Side-chain swaps in a nanobody against a PEP-CTERM domain protein

The nanobody covers a surface made mostly of strands, where exposed phenylalanines lie among threonines, serines and asparagines. The target is a PEP-CTERM protein-sorting domain-containing protein from Betaproteobacteria, possibly just one domain of it. All structures and outcomes here are computed, and none is measured at the bench.

Target sequence: MELTEINQTHTLQQFDASLGTLNSVTITLDGRVLSSASLLNEAAQTQIFGFVSTENFFLTGPGSIFQTFDAPLFNYGPSPIAGGQRVDLGAQDISNTLTFTAADLGSFIGGGTVDFLCTTAISNTQTGGGGNILIEQSTTAGCGLNVVYDYTADTPVEVPEPGSLALLGVAALGLVAVRRRRS

Starting nanobody: QVQLQESGGGLVQAGGSLRLSCTVSGRTPSNFAMGWFRQAAGKGREFVAAMLWNSGTTYHTDSVKGRFTISKDSAKNTMYLQMNSLKPEDTAVYYCAHQAVQTGNSQPEDDVNWGQGTQVTVSS

Predicted complex (target, then binder):
């Protein structure tokens, strides 16, 4: 049985302003949850029971980024469960994507790094059952993060001294892409 | 639209406590999250704590776990941040934030609603 609450830090390179003018930052959060559940009535008598289970994905990041979404897992009843009966709710494999743009571009500009925090939590509610329904649930969740910088290249400046490397930087750290535009 | 009013900031000695409040008014979606962010002088705004309004699920950054508690009073549409065992590094402007919880694959605009901020100063 795995705990579904995760706390993942994603560290990304900032946009190097020597490449040009940053136009936008697009963030894609990919959430995935795998969950299985069953309900067992441990009483001798029929119990009316309702069960709603949701996985929440929560993202914070630079520029005051604050984003959240839900992945519904189970929505059972309310329905009767006979004494001793087990109801198998099966398994859910849900992938959700949230894409948005950063409002504060300045937070992404610099020579260092920025952090995103992705946290997941399961939220369960139940009704009825009289304390007699055993919920057995196993859930695994995770976050993927992709960041795209869209920029306009500045007019090229004189290349410094011949012994230096002139680089057009593409930061491809699996979660960061740079898209170049000409103005 | 959603309006946020913060209160409760001030000056306190290290080891002391404060409780911040954020009252929500205006048009509010049925499923939303509320949060606290802070910004120290010369630094970017950073996450402190958040809660899902309906379920009561809470999130805290590691540096405040065990010291800060986020809670709500639904009748007053007010979120609280109880800050205990305060340290000088907790000194910052604290901001309340509000955002609707998204469902499914969507591309919302970046539409977090922010309060005006309240100053917390912790002296050594």
């Amino acid at each position: 049985m795995e705990l579904t609450e995760i706390n993942q830090t994603h560290t990304l390179q900032q946009f190097d302003a020597s490449l040009g003018t940053l136009n936008s930052v697009t963030i894609t959060l990919d959430g995935r949850v795998l969950s299985s559940a069953s309900l067992l009535n441990e009483a001798a008598q029929t119990q009316i029971f309702g069960f709603v289970s949701t996985e929440n994905f929560f993202l914070t990041g630079p520029g005051s980024i604050f984003q959240t979404f839900d992945a519904p897992l189970f929505n059972y009843g309310p329905s009767p469960i006979a004494g001793g009966q087990r109801v198998d709710l099966g398994a859910q494999d849900i992938s959700n994507t949230l894409t948005f743009t950063a409002a504060d571009l300045g937070s992404f500009i610099g020579g260092g790094t920025v952090d995103f925090l992705c946290t997941t939590a399961i939220s369960n509610t139940q009704t009825g059952g009289g304390g007699n329904i055993l919920i057995e649930q196993s859930t695994t969740a995770g976050c993927g993060l992709n960041v795209v910088y869209d920029y306009t290249a500045d007019t090229p400046v004189e290349v410094p001294e011949p012994g230096s490397l002139a680089l057009l930087g593409v930061a491809a750290l699996g979660l960061v892409a740079v898209r170049r535009r000409r103005s | 639209q959603v309006q946020l009013q913060e209160s409760g900031g001030g000056l306190v000695q290290a080891g002391g406590s404060l409780r911040l409040s954020c009252t929500v008014s205006g048009r509010t979606p049925s499923n939303f999250a509320m949060g606290w962010f802070r910004q120290a002088a010369g630094k970017g705004r950073e996450f402190v704590a958040a809660m899902l309004w309906n379920s009561g699920t809470t999130y805290h950054t590691d540096s405040v776990k065990g010291r800060f508690t986020i809670s709500k009073d639904s009748a007053k549409n007010t979120m609280y941040l109880q800050m205990n065992s305060l340290k000088p590094e907790d000194t910052a402007v604290y901001y309340c934030a509000h955002q609707a919880v998204q469902t499914g694959n969507s591309q919302p605009e970046d539409d977090v609603n922010w309060g005006q901020g309240t100053q917390v100063t912790v002296s050594s």

Numbering runs sequentially along each chain, without an antibody scheme. Swaps are always in the nanobody, and target residues are marked as such. Each candidate is built on the current lead, initially the starting design, and compared with it.

1. Q102R changes a CDR3 glutamine that rests on target F69 and makes backbone hydrogen bonds with target T68 and D70. Per the model, it probably enhances recognition, and it becomes the current lead. The arginine keeps the D70 bond, hydrogen-bonds to target Q67 and lies against target L98, while binder T103 meets target P72. Its longer reach may let it bridge neighboring strands.

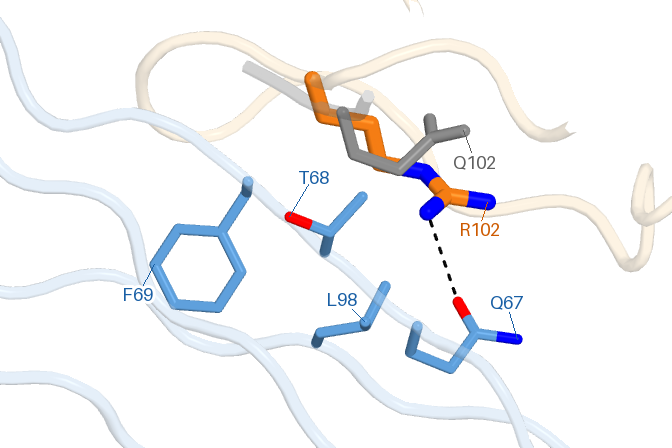
Q102R beside target Q67, T68, F69 and L98, with the old side chain gray, the new one orange and target residues blue. These views use one predicted model apiece and draw its polar contacts as dashes; the text follows the consensus of the predictions, so the two can differ.

2. Y59Q replaces a CDR2 tyrosine that hydrogen-bonds to target N56 and packs against target F58, T119 and A121. The candidate is predicted to underperform the current lead. Glutamine finds hydrogen bonds to target T60, T119 and nearby backbone, but gives up N56 and A121, and binder F47 leaves target F58. These polar contacts apparently cannot replace a broad ring tipped with a hydroxyl.

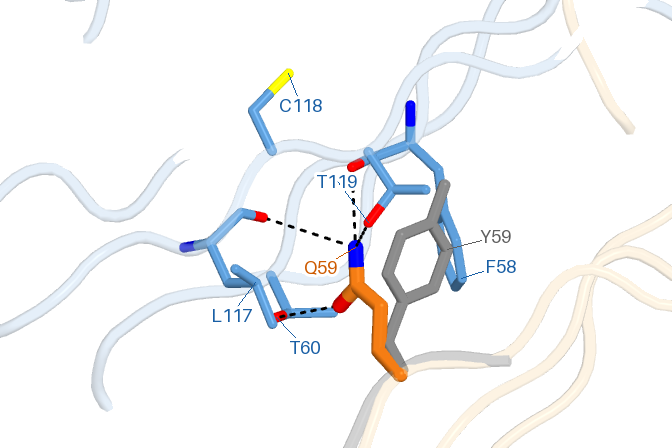
Y59Q near target F58, T60, L117 and T119, with the old binder laid onto the new pose.

3. S55T+T57S alters CDR2, where S55 brushes target S123 and T57 brushes target A121 and S123. Introducing the pair is expected to lower binding sharply. T55 settles against target S123, while S57 has no steady contact. Losing the methyl at 57 or crowding 55 could matter, but such small contact changes hardly explain the drop.

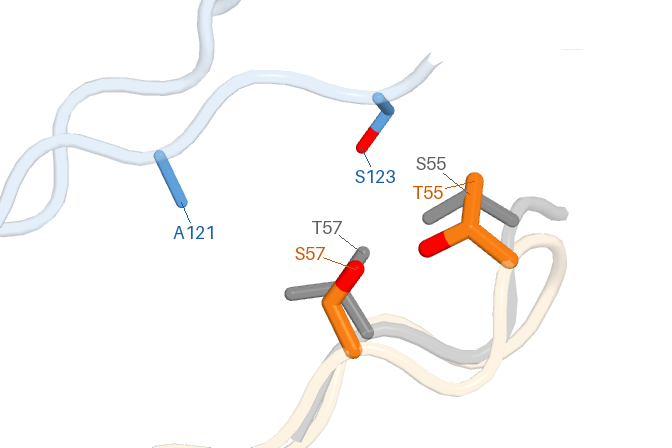
S55T+T57S with target A121 and S123.

4. M34F+N105R changes a CDR1 methionine that grazes target F66 and a CDR3 asparagine lying against target N96. Per the model, the pair probably impairs recognition. F34 still only grazes F66, R105 scarcely reaches target T97, and binder N31 loses its hydrogen bond to target D70. Either bulky replacement might disturb the loops.

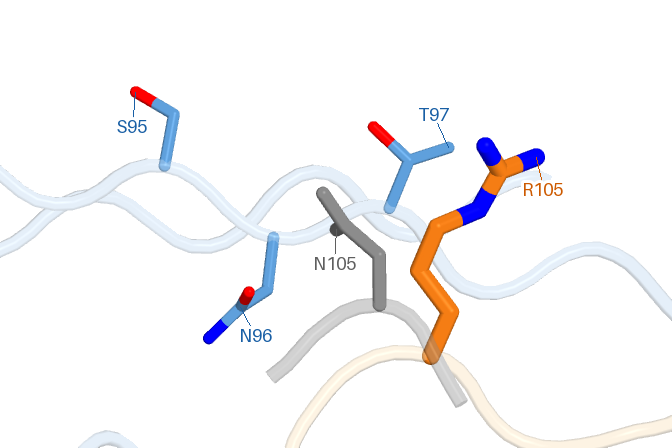
N105R with target S95, N96 and T97.

5. Y59L+G104D replaces the tyrosine over target N56, F58, T119 and A121, and a CDR3 glycine whose backbone bonds to target D70. The prediction falls far below the current lead. No reliable pose emerges, so new contacts cannot be read. Loss of the ring is a plausible cause, as is an acid placed near target D70.

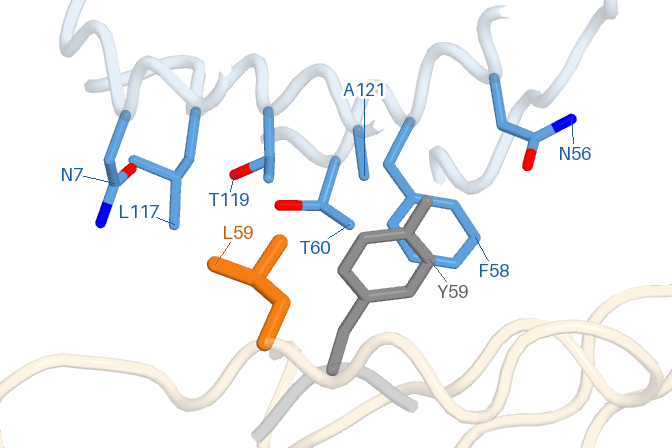
Y59L with target N56, F58, T119 and A121.

6. T57I+Q99T changes the threonine brushing target A121 and S123, and a CDR3 glutamine that contacts target F66 and Q67 and hydrogen-bonds to the F66 backbone. Introducing both is expected to raise binding greatly, and this becomes the current lead. I57 packs against target A121 and S123, binder T99 stays on target F66, and R102 regains the backbone bond with target T68. Better nonpolar cover at 57 or a more compact fit at 99 may be responsible.

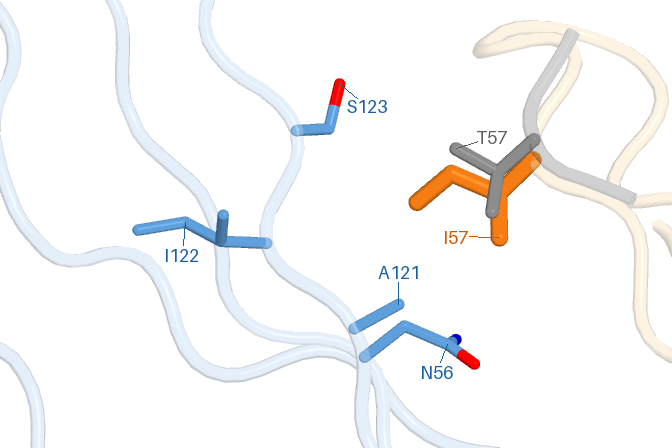
T57I with target N56, A121, I122 and S123.

7. L52A+D110Y changes a CDR2 leucine resting on target N56 and a CDR3 aspartate with no steady partner. Per the model, the pair probably impairs recognition. A52 hardly reaches N56, while Y110 lies against target Q67. Lost cover over N56 may outweigh the new contact, though the tyrosine could itself be a burden.

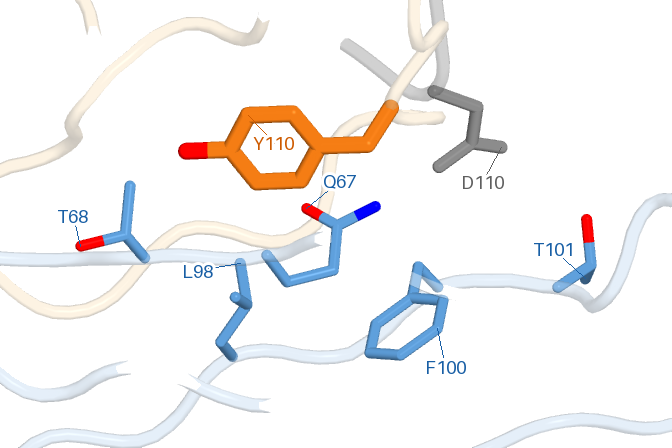
D110Y with target Q67, T68, L98 and F100.

8. V101W enlarges a CDR3 valine seated on target T68, F69 and D70. It is predicted to underperform the current lead by a wide margin. The pose shifts: R102 loses its backbone bonds to target T68 and D70, and Y59 its bond to target N56. New contacts, including binder E109 with target A103, do not compensate. The indole seems too large for this seat.

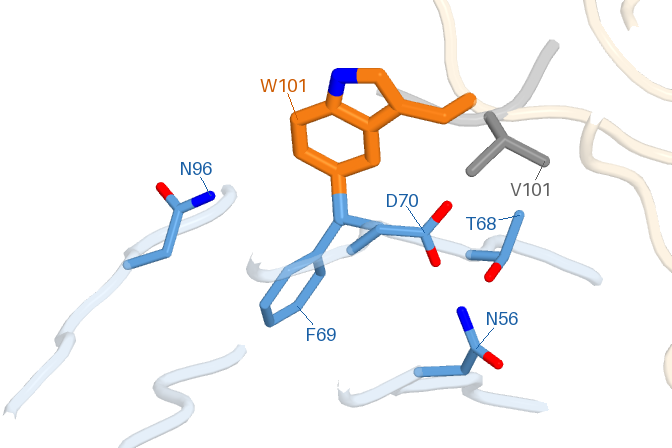
V101W with target T68, F69 and D70.

9. I57V shortens the isoleucine packed against target A121 and S123. Introducing it is expected to leave binding about intact, and I57 stays. Valine only skims target A121, I122 and S123, so the tighter packing of isoleucine seems dispensable. A branched nonpolar residue may suffice, or the earlier gain may owe much to Q99T.

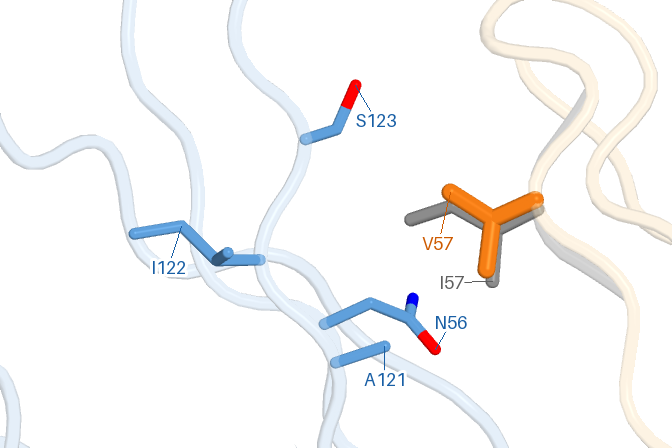
I57V with target A121, I122 and S123.

10. G104S adds a side chain to a glycine that now lightly touches target D70 and N96. Per the model, recognition probably stays intact, and the swap is not kept. Serine merely brushes target N96. The loop apparently has room here and does not need glycine's flexibility.

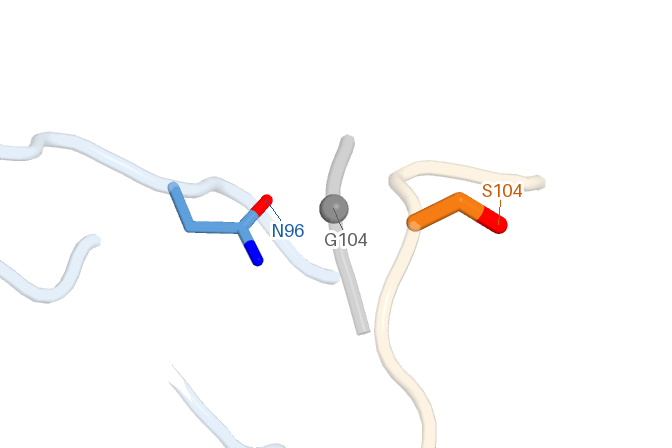
G104S with target N96.

11. N105G+D110K removes an asparagine hydrogen-bonded to the backbone of target T97 and reverses the charge of the unpartnered aspartate. The candidate is predicted to roughly match the current lead, which stays. G105 grazes target N96, and K110 finds no lasting partner. Neither original side chain looks essential, unless the two effects cancel.

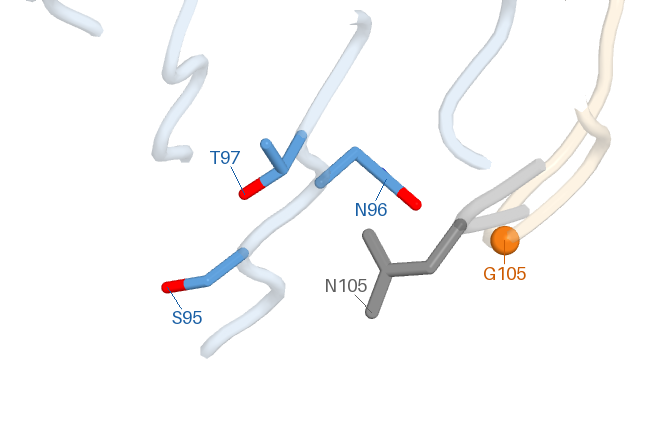
N105G with target S95, N96 and T97.

12. S55F+A100K enlarges a serine that skims target S123 and a CDR3 alanine that skims target T68. Introducing the pair is expected to lower binding sharply. F55 lies against S123, and K100 remains marginal. Binder F47 gains target L117 and binder T103 bonds to target D70, but Y59 loses its bond to target N56. Added bulk at either site may nudge the nanobody out of position.

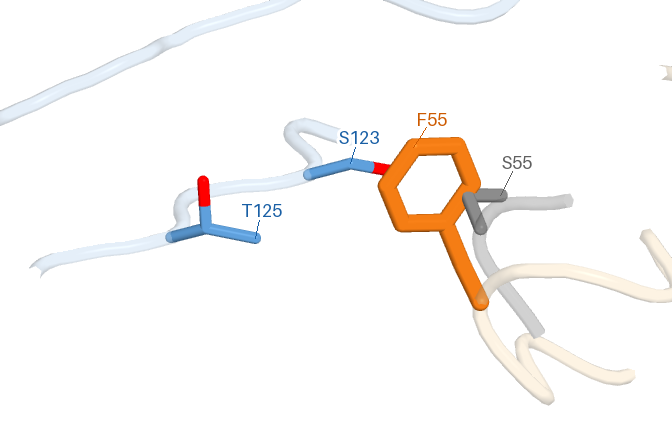
S55F with target S123 and T125.

13. N31D+Y59I changes the CDR1 asparagine bonded to target D70 and the tyrosine spanning target N56, F58, T119 and A121. Per the model, the pair probably impairs recognition severely. D31 loses steady contact, plausibly repelled by target D70. I59 keeps target F58 and T119 but not N56 or A121, and binder F47 again leaves F58. Both swaps could contribute.

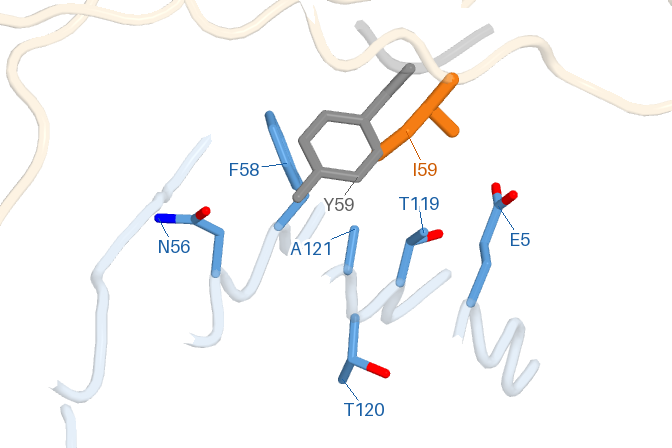
Y59I with target N56, F58, T119 and A121.

14. G104P+P108V changes the glycine near target D70 and N96, and a CDR3 proline resting on target L98. The candidate is predicted to outperform the current lead and takes its place. P104 packs against target F69 and N96. V108 keeps L98 and forms a backbone bond with target T99, while binder N105 pairs with the backbone of target T97. Proline at 104 may steady the turn, and removing it at 108 frees an amide hydrogen for strand pairing. Their shares of the gain are unresolved.

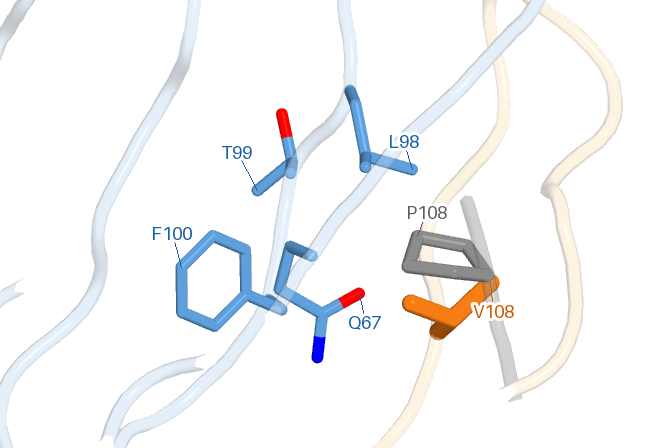
P108V with target Q67, L98, T99 and F100.

15. L52Q+T99S changes the leucine on target N56 and the threonine on target F66. Introducing both is expected to lower binding greatly. Q52 only brushes target N56, F57 and F58, while S99 keeps F66 and bonds to target T68. Binder A33 gains contacts, but Y59 loses its bond to target N56, I57 leaves target S123 and F37 leaves target S64. Reduced nonpolar surface at either position may loosen the fit.

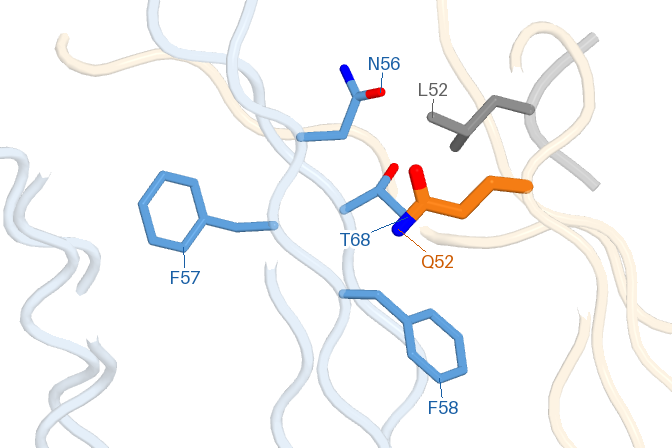
L52Q with target N56, F57 and F58.

16. V108T puts a hydroxyl on the valine that lies against target L98 and pairs with the backbone of target T99. Per the model, recognition probably stays intact, and V108 is retained. Threonine gives up the L98 packing but makes backbone bonds with target T99 and T101. Main-chain pairing may matter more here than a nonpolar side chain.

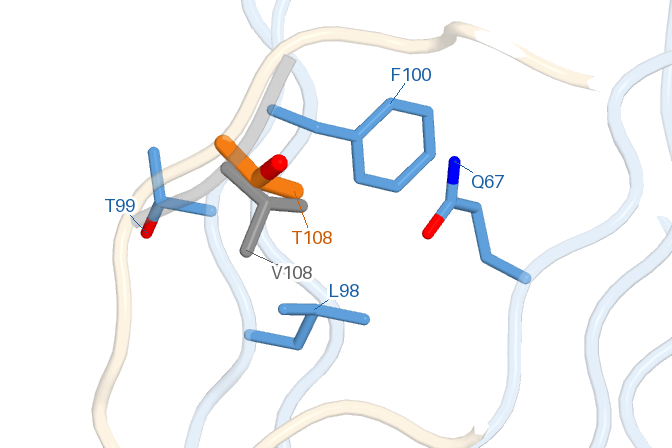
V108T with target L98, T99 and F100.

17. V112I lengthens a CDR3 valine packed against target F66. It is predicted to roughly match the current lead and is not kept. Isoleucine also reaches target I65, to no evident benefit, perhaps because valine already covers the useful surface.

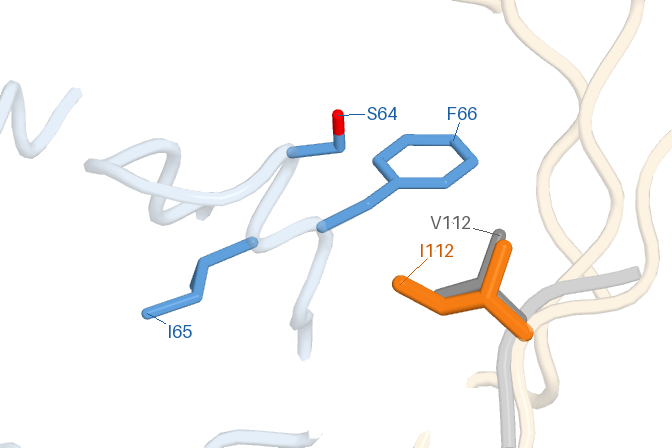
V112I with target S64, I65 and F66.

The best design overall is candidate 14, carrying T57I+Q99T+Q102R+G104P+P108V. Its modelled interface is confident, and it is predicted to bind far better than the start.

Final nanobody: QVQLQESGGGLVQAGGSLRLSCTVSGRTPSNFAMGWFRQAAGKGREFVAAMLWNSGITYHTDSVKGRFTISKDSAKNTMYLQMNSLKPEDTAVYYCAHTAVRTPNSQVEDDVNWGQGTQVTVSS

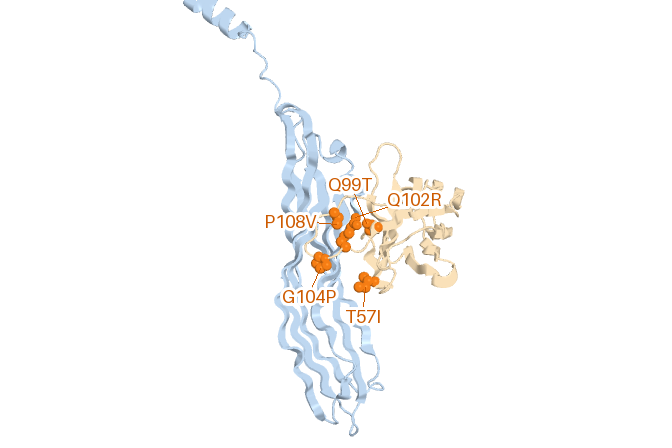
The final complex, with the target pale blue, the binder pale orange and side chains that differ from the start as orange spheres.

The predictions favor a binder that covers the target's exposed phenylalanines and pairs CDR3 with its strands. Binder F47, A50 and Y59 cover target F58, while binder F37, A50, A97, T99 and V112 surround target F66. Tyrosine is preferred at 59, where it also bonds to target N56. Leucine at 52 and asparagine at 31 look worth keeping, though each was changed only in pairs. Position 57 takes isoleucine or valine.

In CDR3, the predictions favor compact residues at 99 and 101, arginine at 102, and proline at 104 together with valine or threonine at 108, whose backbone can pair with target T99. Positions 105, 110 and 112 allow some variation. They disfavor tryptophan at 101 and replacing Y59, and, less certainly, acids near target D70 and added bulk at 55 or 100. Extra contacts alone bring no reliable predicted gain, especially when the Y59 bond to target N56 is lost.